A nanobody against an Hsp20/alpha crystallin family protein

We begin with a 115-residue nanobody that sits across several strands and adjoining loops of its target, an Hsp20/alpha crystallin family protein from Exilibacterium tricleocarpae. Every structure and binding effect we discuss is computed, not measured.

The target: MMAMTTSLSALMKSLLRLDAESHRGVAWQPLADIYRGENEWLLKVELAGVRAEDLQLRPQGRRLLLRGLRRDQLAPCIHISQSMEIAYNRFERVFDFAFDVEAARIETEYRDGMLYIHLRVGDIR

The starting design: QVQLVESGGALVQPGGSLRLSCAASGFTFSIDNARWYRQAPGKEREWVAGMNKILDSKSYEDSVKGRFTISRDDARNTVYLQMNSLKPEDTAVYYCNVLDDGEYWGQGTQVTVSS

A model of the two together, with the target as the first chain:
């Protein structure tokens, strides 16, 4: 006999995290792939429908904070909503590193709804 | 307290130029993103131009491209909209918008293009 149970403690921790995020405002989290090289990192973030001017990328100590707004550009129309799955409005994603991101060299490219962030550590020779 | 204050709106003749300013105060850092919107009487607010410092990007609504230029002065924590070759259809209240820990709007500045 096999029984699978979910810990009430794990559920409570999830709810407490949601409550903490709700206190700061609700934001959706963009999907991201992270690649590591010898002295560099590449972050690839999916931000379909987000305009470049609505992105905010801030180094803060050992954190790289990505925030912004995905605006719903659908003009008022005669249609009735049948299914609503796409998250809009505020988004936020925090990337944590073992080094001071404020001292890293940061280069970005944004195209086709994808944000590419290169972080280079120890760039000075 | 955080505030955005637009200025520079005026009455000008068609073909004229104006420079709008959006001064930010109470922020703990330089503005790194900004947008201009406008709203003509009886119409919905529409996006006009935007910029992002980190992405080194500037973008414009099609009808103003080539005539309007968005720019930033970090020392003054101020964003500008240079508007050239103004047309009657540019008549609107112009609003500055900035993202930080939330979305911030100014109170607007009136631009009127009329003979």
């Amino acid at each position: 006999m096999m029984a699978m149970t979910t810990s009430l403690s794990a559920l409570m921790k999830s709810l407490l995290r949601l409550d903490a995020e709700s206190h700061r405002g609700v934001a959706w989290q963009p999907l991201a792939d992270i690649y590591r090289g010898e002295n560099e990192w590449l972050l690839k973030v999916e931000l379909a429908g987000v305009r470049a001017e609505d992105l905010q990328l801030r180094p803060q100590g050992r954190r790289l904070l990505l925030r912004g707004l995905r605006r719903d550009q659908l003009a008022p129309c005669i249609h009735i909503s049948q299914s609503m799955e796409i998250a809009y409005n505020r988004f936020e994603r925090v990337f944590d590193f073992a080094f001071d991101v404020e001292a890293a060299r940061i280069e970005t490219e944004y195209r086709d709804g994808m944000l590419y962030i290169h972080l280079r550590v120890g760039d000075i020779r | 307290q955080v505030q955005l204050v637009e200025s520079g709106g005026a009455l000008v003749q068609p073909g004229g130029s104006l420079r709008l300013s959006c001064a930010a105060s109470g922020f703990t850092f330089s503005i790194d993103n900004a947008r201009w919107y406008r709203q003509a009487p009886g119409k919905e607010r529409e996006w006009v131009a935007g910029m992002n410092k980190i992405l080194d990007s500037k973008s414009y609504e099609d009808s103003v491209k080539g005539r309007f230029t968005i720019s930033r002065d970090d020392a003054r924590n101020t964003v500008y909209l240079q508007m050239n070759s103004l047309k009657p259809e540019d008549t609107a209240v112009y609003y500055c918008n900035v993202l930080d820990d939330g979305e911030y709007w100014g109170q607007g500045t009136q631009v009127t293009v009329s003979s």

Numbering is sequential along each chain, not by an antibody scheme. In the binder's CDR1, Phe29 and Asp32 meet target Arg58. CDR2 covers target Ala52, Leu55, Leu57, Thr108 and Tyr110, while an acidic CDR3 faces target Arg58, Arg67, Arg71 and Arg90. From the framework, Trp47 reaches target Arg51 and Glu53, and Tyr37 reaches target Arg71. All mutations are in the binder, and each candidate is built on, and compared with, the best design so far.

Candidate 1. Once p.Gly50Leu and p.Leu55Ile are made, the binder is predicted to grip far more loosely. Gly50 only grazes target Glu53, while binder Leu55 nestles among target Ala52, Leu55, Thr108 and Tyr110. Added bulk or altered branching may spoil that fit, but we have no reliable pose to check.

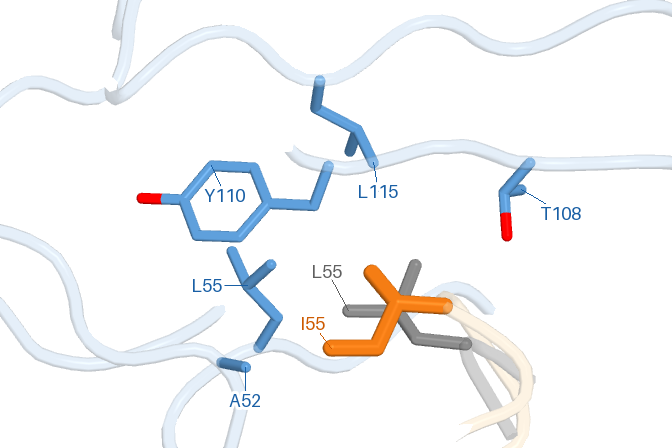
Here is p.Leu55Ile, with the old side chain gray, the new one orange, and target residues, including Ala52, Leu55 and Tyr110, blue. Each close-up shows one of several predicted models, with close polar atoms joined by dashes; a bond that most other predictions lack is treated as absent in the text.

Candidate 2. With p.Phe29Lys and p.Ser59Leu, predicted affinity goes sharply down. Lysine brings positive charge where a ring rests against target Arg58, and leucine cannot copy serine's hydrogen bond to target Glu53. Repulsion is plausible, though the new arrangement is uncertain.

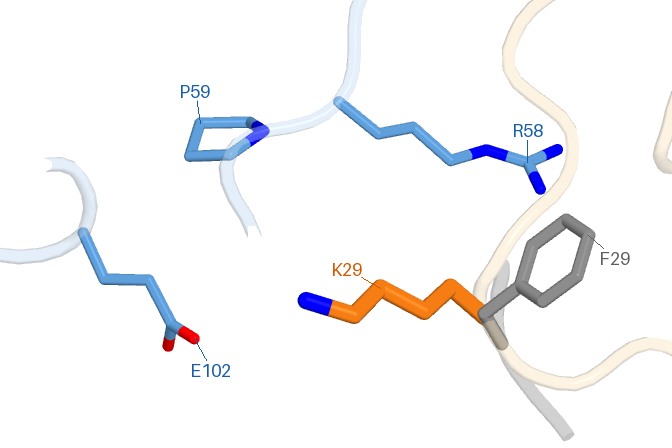
We see p.Phe29Lys laid onto the earlier pose, near target Arg58 and Pro59.

Candidate 3. When p.Phe29Leu and p.Asp32Ala are applied, we expect binding to weaken greatly. No dependable pose emerges, but the likely trouble is that target Arg58 loses both an aromatic neighbour and its salt bridge with binder Asp32.

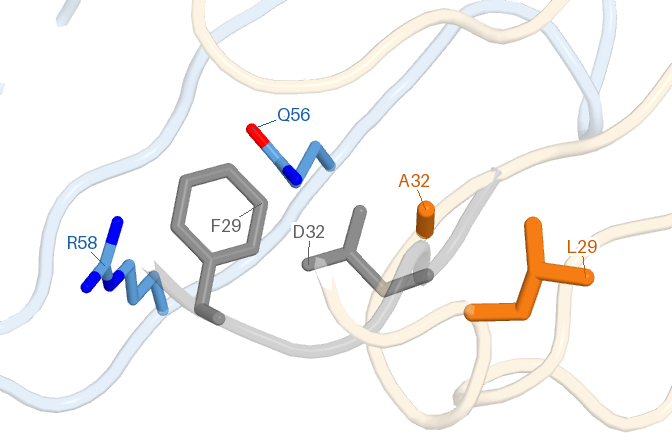
Target Gln56 and Arg58 appear with p.Asp32Ala and p.Phe29Leu.

Candidate 4. The complex bearing p.Phe29Ser and p.Ser57Leu is predicted to be looser. Binder Ser57 hardly reaches target Ala52, so I suspect the ring removed from target Arg58, although we lack a trustworthy structure.

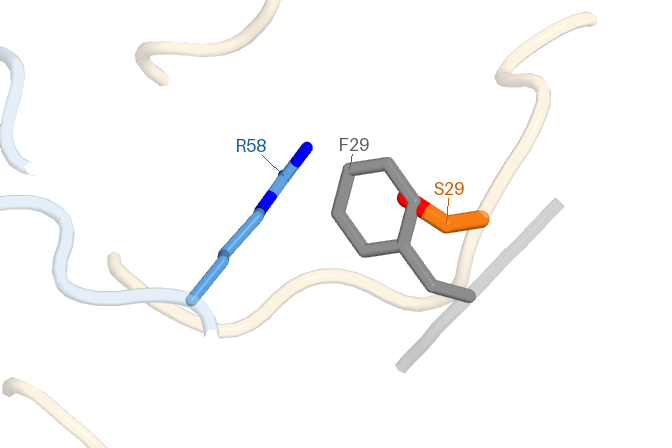
This is p.Phe29Ser beside target Arg58.

Candidate 5. Introduce p.Asn52Gln and p.Asp101Glu, and you get a steep decline in predicted binding. Asn52 hydrogen-bonds to the backbone of target Ala52 and Leu55, while Asp101 uses its own backbone to hold target Arg90. The new contacts are unresolved, but the longer glutamine may overshoot its partners.

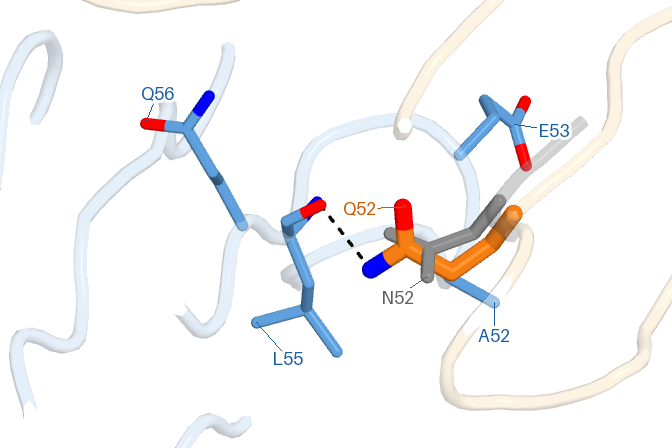
Here p.Asn52Gln appears with target Ala52, Glu53 and Leu55.

Candidate 6. Once we make p.Ser59His and p.Leu99Met, the modelled grip is much looser. We replace serine's hydrogen bond to target Glu53 and leucine's fit against target Asp54, Gly68 and Leu69. The longer replacements may fit poorly, though neither can be placed reliably.

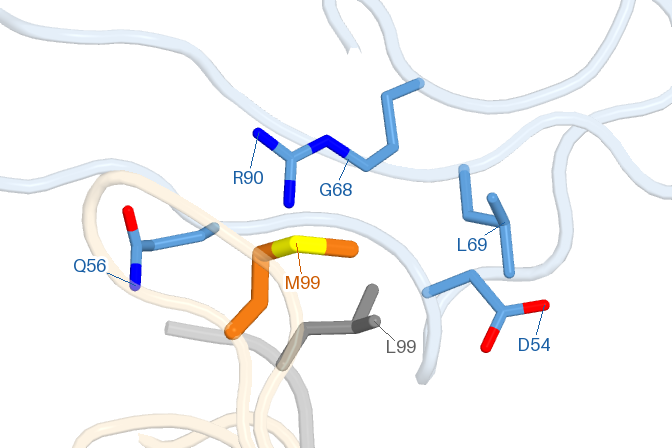
Target Asp54, Gly68 and Leu69 are drawn around p.Leu99Met.

Candidate 7. For p.Asp100Trp with p.Glu103Asp, computed affinity goes down. Tryptophan gives up the salt bridges to target Arg58 and Arg67, and the shorter acid at 103 may fall short of target Arg71. With the pose uncertain, we cannot divide the blame.

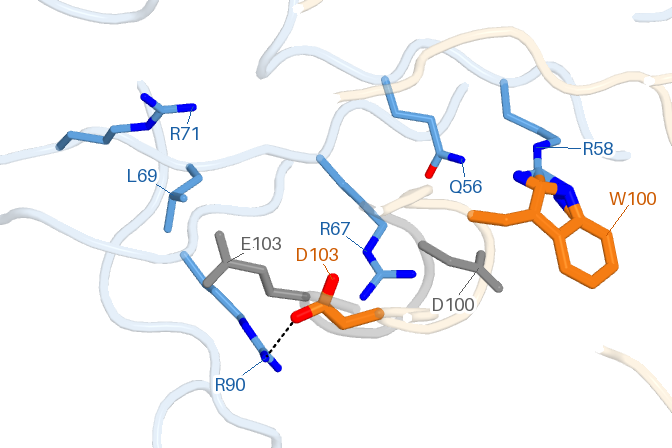
We see p.Asp100Trp and p.Glu103Asp with target Arg58, Arg67 and Arg71.

Candidate 8. Apply p.Phe29Trp and p.Arg35Ser, and binding is expected to strengthen. The larger ring keeps target Arg58 and reaches Gln60, and binder Asp100 gains a hydrogen bond to target Gln56. Ser35 surrenders arginine's bonds to target Glu53 and Asp54, but also removes a positive charge near target Arg71. Broader packing, less repulsion or both could explain the gain. We carry both mutations forward.

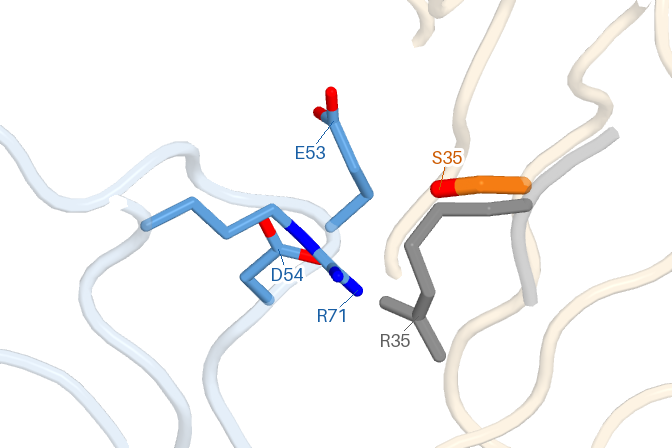
This is p.Arg35Ser with target Glu53, Asp54 and Arg71.

Candidate 9. With p.Ile54Thr and p.Asp101Gln, the modelled complex is far looser. Both original residues hydrogen-bond through their backbones, to target Thr108 and Arg90 respectively, and Ile54 also leans on target Leu57. Threonine may cover that leucine less well, but no convincing pose tells us.

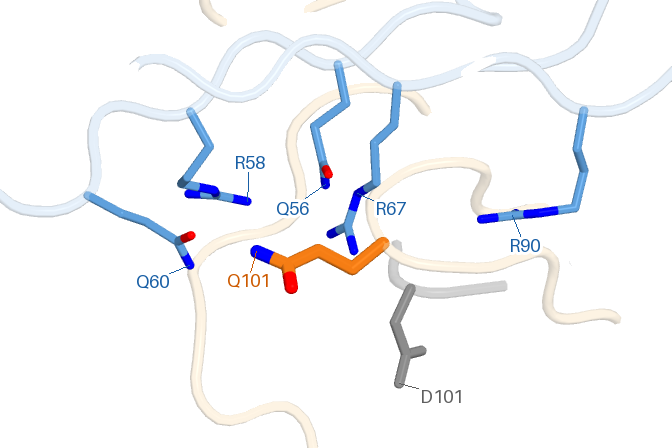
Here p.Asp101Gln is laid onto the earlier pose, near target Arg67 and Arg90.

Candidate 10. Introduce p.Leu99Val and p.Gly102Asp, and you get an improvement in predicted binding. Valine still touches target Asp54, Gly68 and Leu69, though its backbone bond to Gln56 goes. Binder Asn33 gains a bond to the backbone of target Glu53. Asp102, like glycine, only brushes target Arg90, so any benefit from it may be longer-range attraction. Both mutations stay.

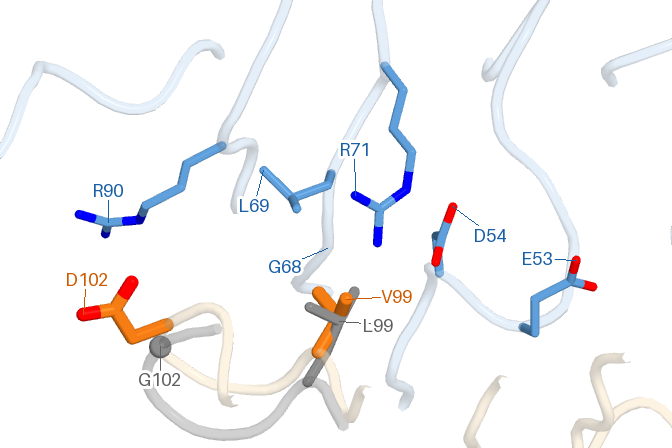
Target Asp54, Leu69 and Arg90 accompany p.Leu99Val and p.Gly102Asp.

Candidate 11. Once p.Ser59Pro and p.Asp100Pro are made, we expect a far looser grip. Proline can supply neither serine's hydrogen bond to target Glu53 nor aspartate's salt bridges to target Arg58 and Arg67. It may also distort the backbone, though the structure is too uncertain to say.

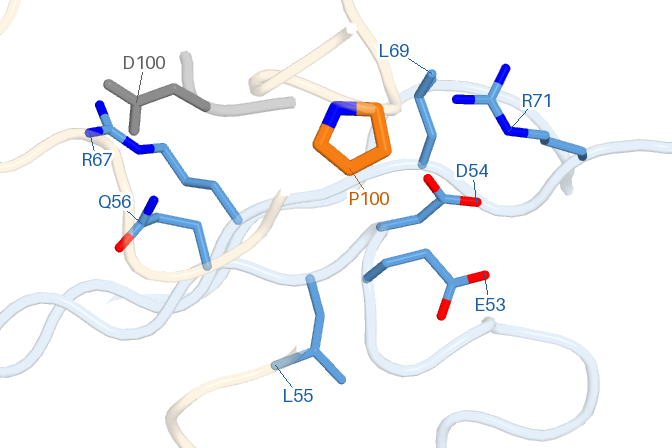
We see p.Asp100Pro laid onto the earlier pose, with target Gln56 and Arg67.

Candidate 12. With p.Gly50Tyr and p.Leu55Ile, predicted affinity drops steeply. As in candidate 1, we add bulk near target Glu53, rebranch the side chain against target Tyr110, and obtain no credible pose. Both candidates contain the isoleucine, so we cannot single out position 50.

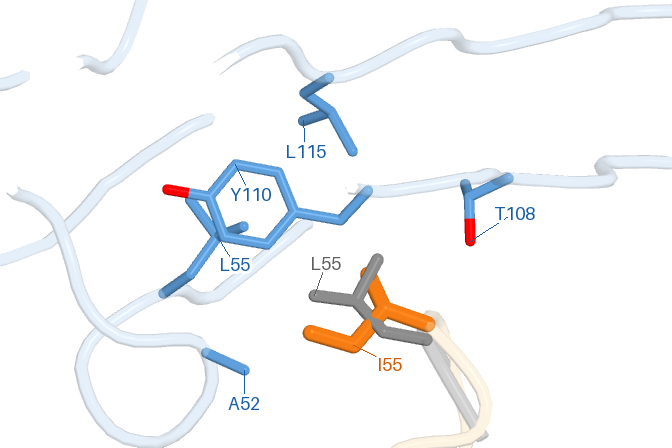
This is p.Leu55Ile among target Ala52, Leu55, Thr108 and Tyr110.

Candidate 13. When p.Ser30Trp, p.Gly50His, p.Asn52Tyr and p.Leu55Val are applied, computed binding weakens greatly. Beforehand, Ser30's backbone bonds to target Arg58, and Asn52 and binder Leu55 fit closely around target Ala52. The new rings may crowd the interface, but their placement is unknown.

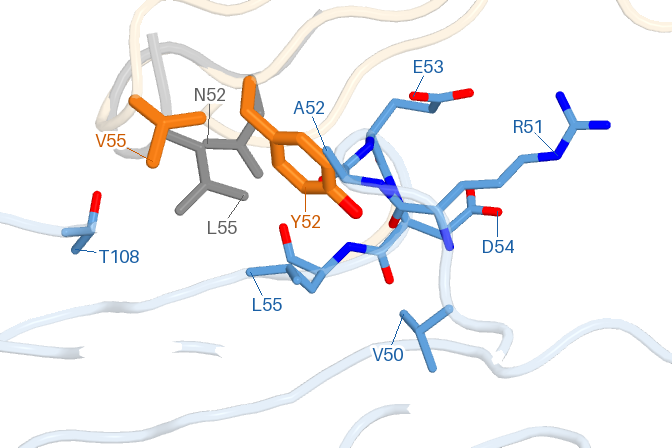
Here p.Asn52Tyr and p.Leu55Val are laid onto the earlier pose, by target Ala52, Leu55 and Thr108.

Candidate 14. The complex bearing p.Asn33Ser, p.Ile54Arg, p.Ser59Thr and p.Asp100Trp is predicted to be tighter. Trp100 trades salt bridges for broad contact with target Gln56, Arg58, Leu65 and Arg67, and Arg54 adds a hydrogen bond to the backbone of target Leu57. Ser33 keeps the bonds to the target backbone at Glu53 and Leu55 but loses Gln56, while Thr59 largely releases target Glu53. The gains apparently outweigh the losses. Remember that Trp100 also appears in candidate 7, so its context seems to matter. We keep all four mutations.

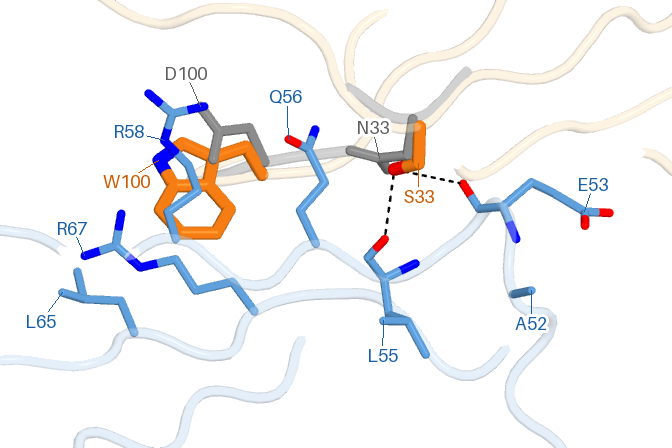
We see p.Asp100Trp and p.Asn33Ser with target Glu53, Gln56, Arg58, Leu65 and Arg67.

Candidate 15. Introduce p.Met51His and p.Asn97Asp, and you get a large decline in modelled binding. Position 51 scarcely meets target Glu53 either way. Position 97 exchanges a hydrogen bond to target Arg71 for a salt bridge with Arg90, and the binder shifts. Some contacts form, but binder Ser30 and Trp47 lose their hydrogen bonds to target Arg58 and Glu53. Perhaps the new charge pulls the interface out of register.

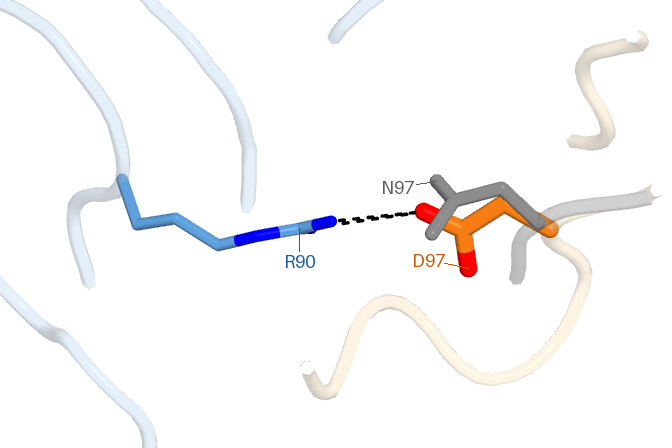
This is p.Asn97Asp by target Arg90, with the old binder laid onto the new pose.

Candidate 16. Once we make p.Ser33Asn, p.Val99Pro, p.Asp101Glu and p.Asp102Gln, the predicted grip is far looser. Pro99, which has no amide hydrogen, loses the backbone bond to target Gln56 and the contact with Gly68, and binder Ser30 loses its bond to target Arg58. Asn33 keeps its hydrogen bonds, and Gln102 stays peripheral. A new salt bridge from Glu101 to target Arg67 evidently cannot compensate.

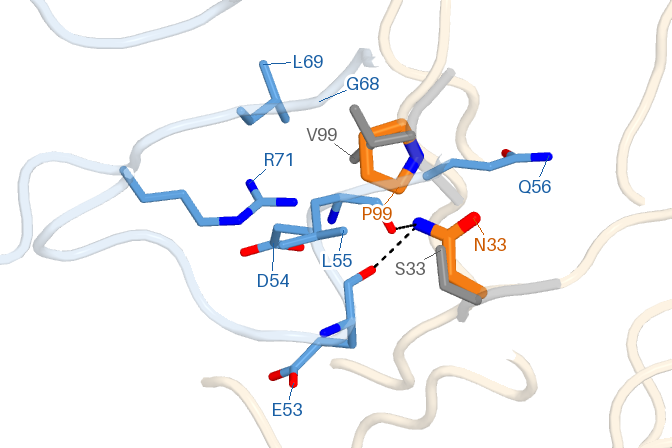
Target Glu53, Gln56, Gly68 and Leu69 appear with p.Ser33Asn and p.Val99Pro.

Candidate 17. For the reversions p.Ser33Asn and p.Arg54Ile, computed affinity goes down. Both positions keep their packing, but their hydrogen bonds to the target backbone at Glu53, Leu55 and Leu57 disappear, as does binder Val99's bond to target Gln56. That supports Ser33 and Arg54 as a pair, without isolating either.

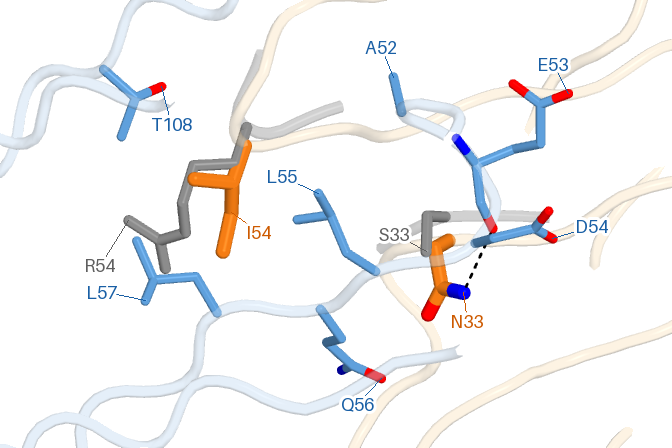
Here are p.Ser33Asn and p.Arg54Ile with target Glu53, Leu55, Leu57 and Thr108.

Candidate 18. Apply p.Ser35Glu and p.Glu103Gln, and binding is expected to weaken greatly. We put an acid where serine skims target Glu53 and Asp54, and we remove the charge that pairs with target Arg71. Both look electrostatically unfavorable, though no firm pose confirms it.

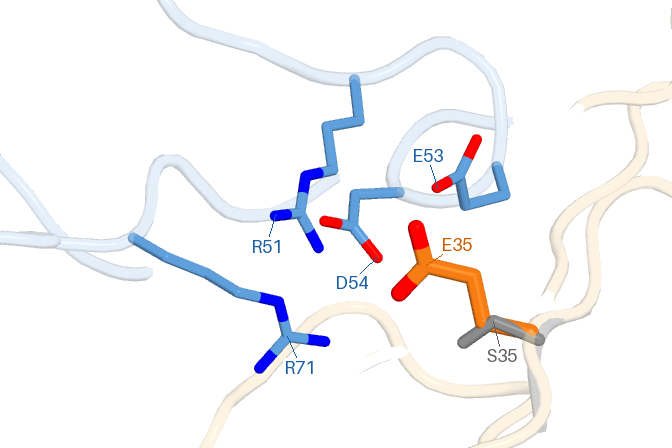
We see p.Ser35Glu laid onto the earlier pose, with target Glu53, Asp54 and Arg71.

So our best design overall is candidate 14, predicted to bind far better than the start. It carries p.Phe29Trp, p.Asn33Ser, p.Arg35Ser, p.Ile54Arg, p.Ser59Thr, p.Leu99Val, p.Asp100Trp and p.Gly102Asp.

Its sequence: QVQLVESGGALVQPGGSLRLSCAASGFTWSIDSASWYRQAPGKEREWVAGMNKRLDSKTYEDSVKGRFTISRDDARNTVYLQMNSLKPEDTAVYYCNVVWDDEYWGQGTQVTVSS

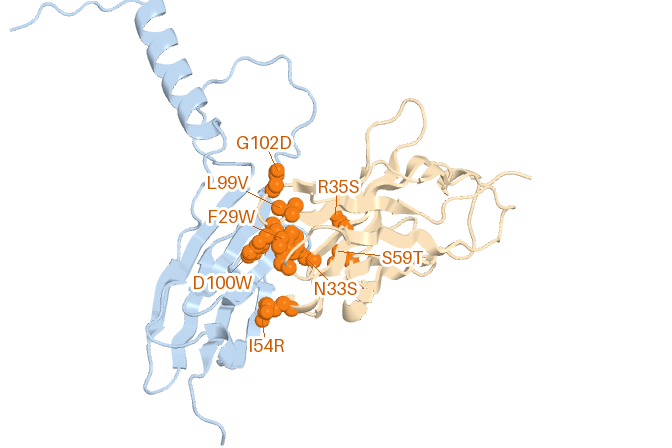
The whole final complex has the target pale blue, the binder pale orange, and side chains that differ from the start as orange spheres.

What does this target want? Our mutations always come in groups, so individual roles are inferences. The predictions favor large aromatics at binder positions 29 and 100, against target Arg58 and its neighbours. They favor hydrogen-bond donors, here Ser33, Asn52 and Arg54, along the target backbone from Ala52 to Leu57. They also favor aliphatic side chains, with binder Leu55 against target Tyr110 and Val99 against target Gly68 and Leu69. Binder Trp47 covers target Arg51 and Glu53, while binder Tyr37, Asn97 and Glu103 give target Arg71 polar and acidic partners.

The predictions lean toward keeping binder position 35 small and neutral, and away from bulk at 50, non-aromatic residues at 29, beta-branching at 55 and proline at 99 or 100. And they favor preserving the backbone hydrogen bonds over adding a salt bridge at their expense.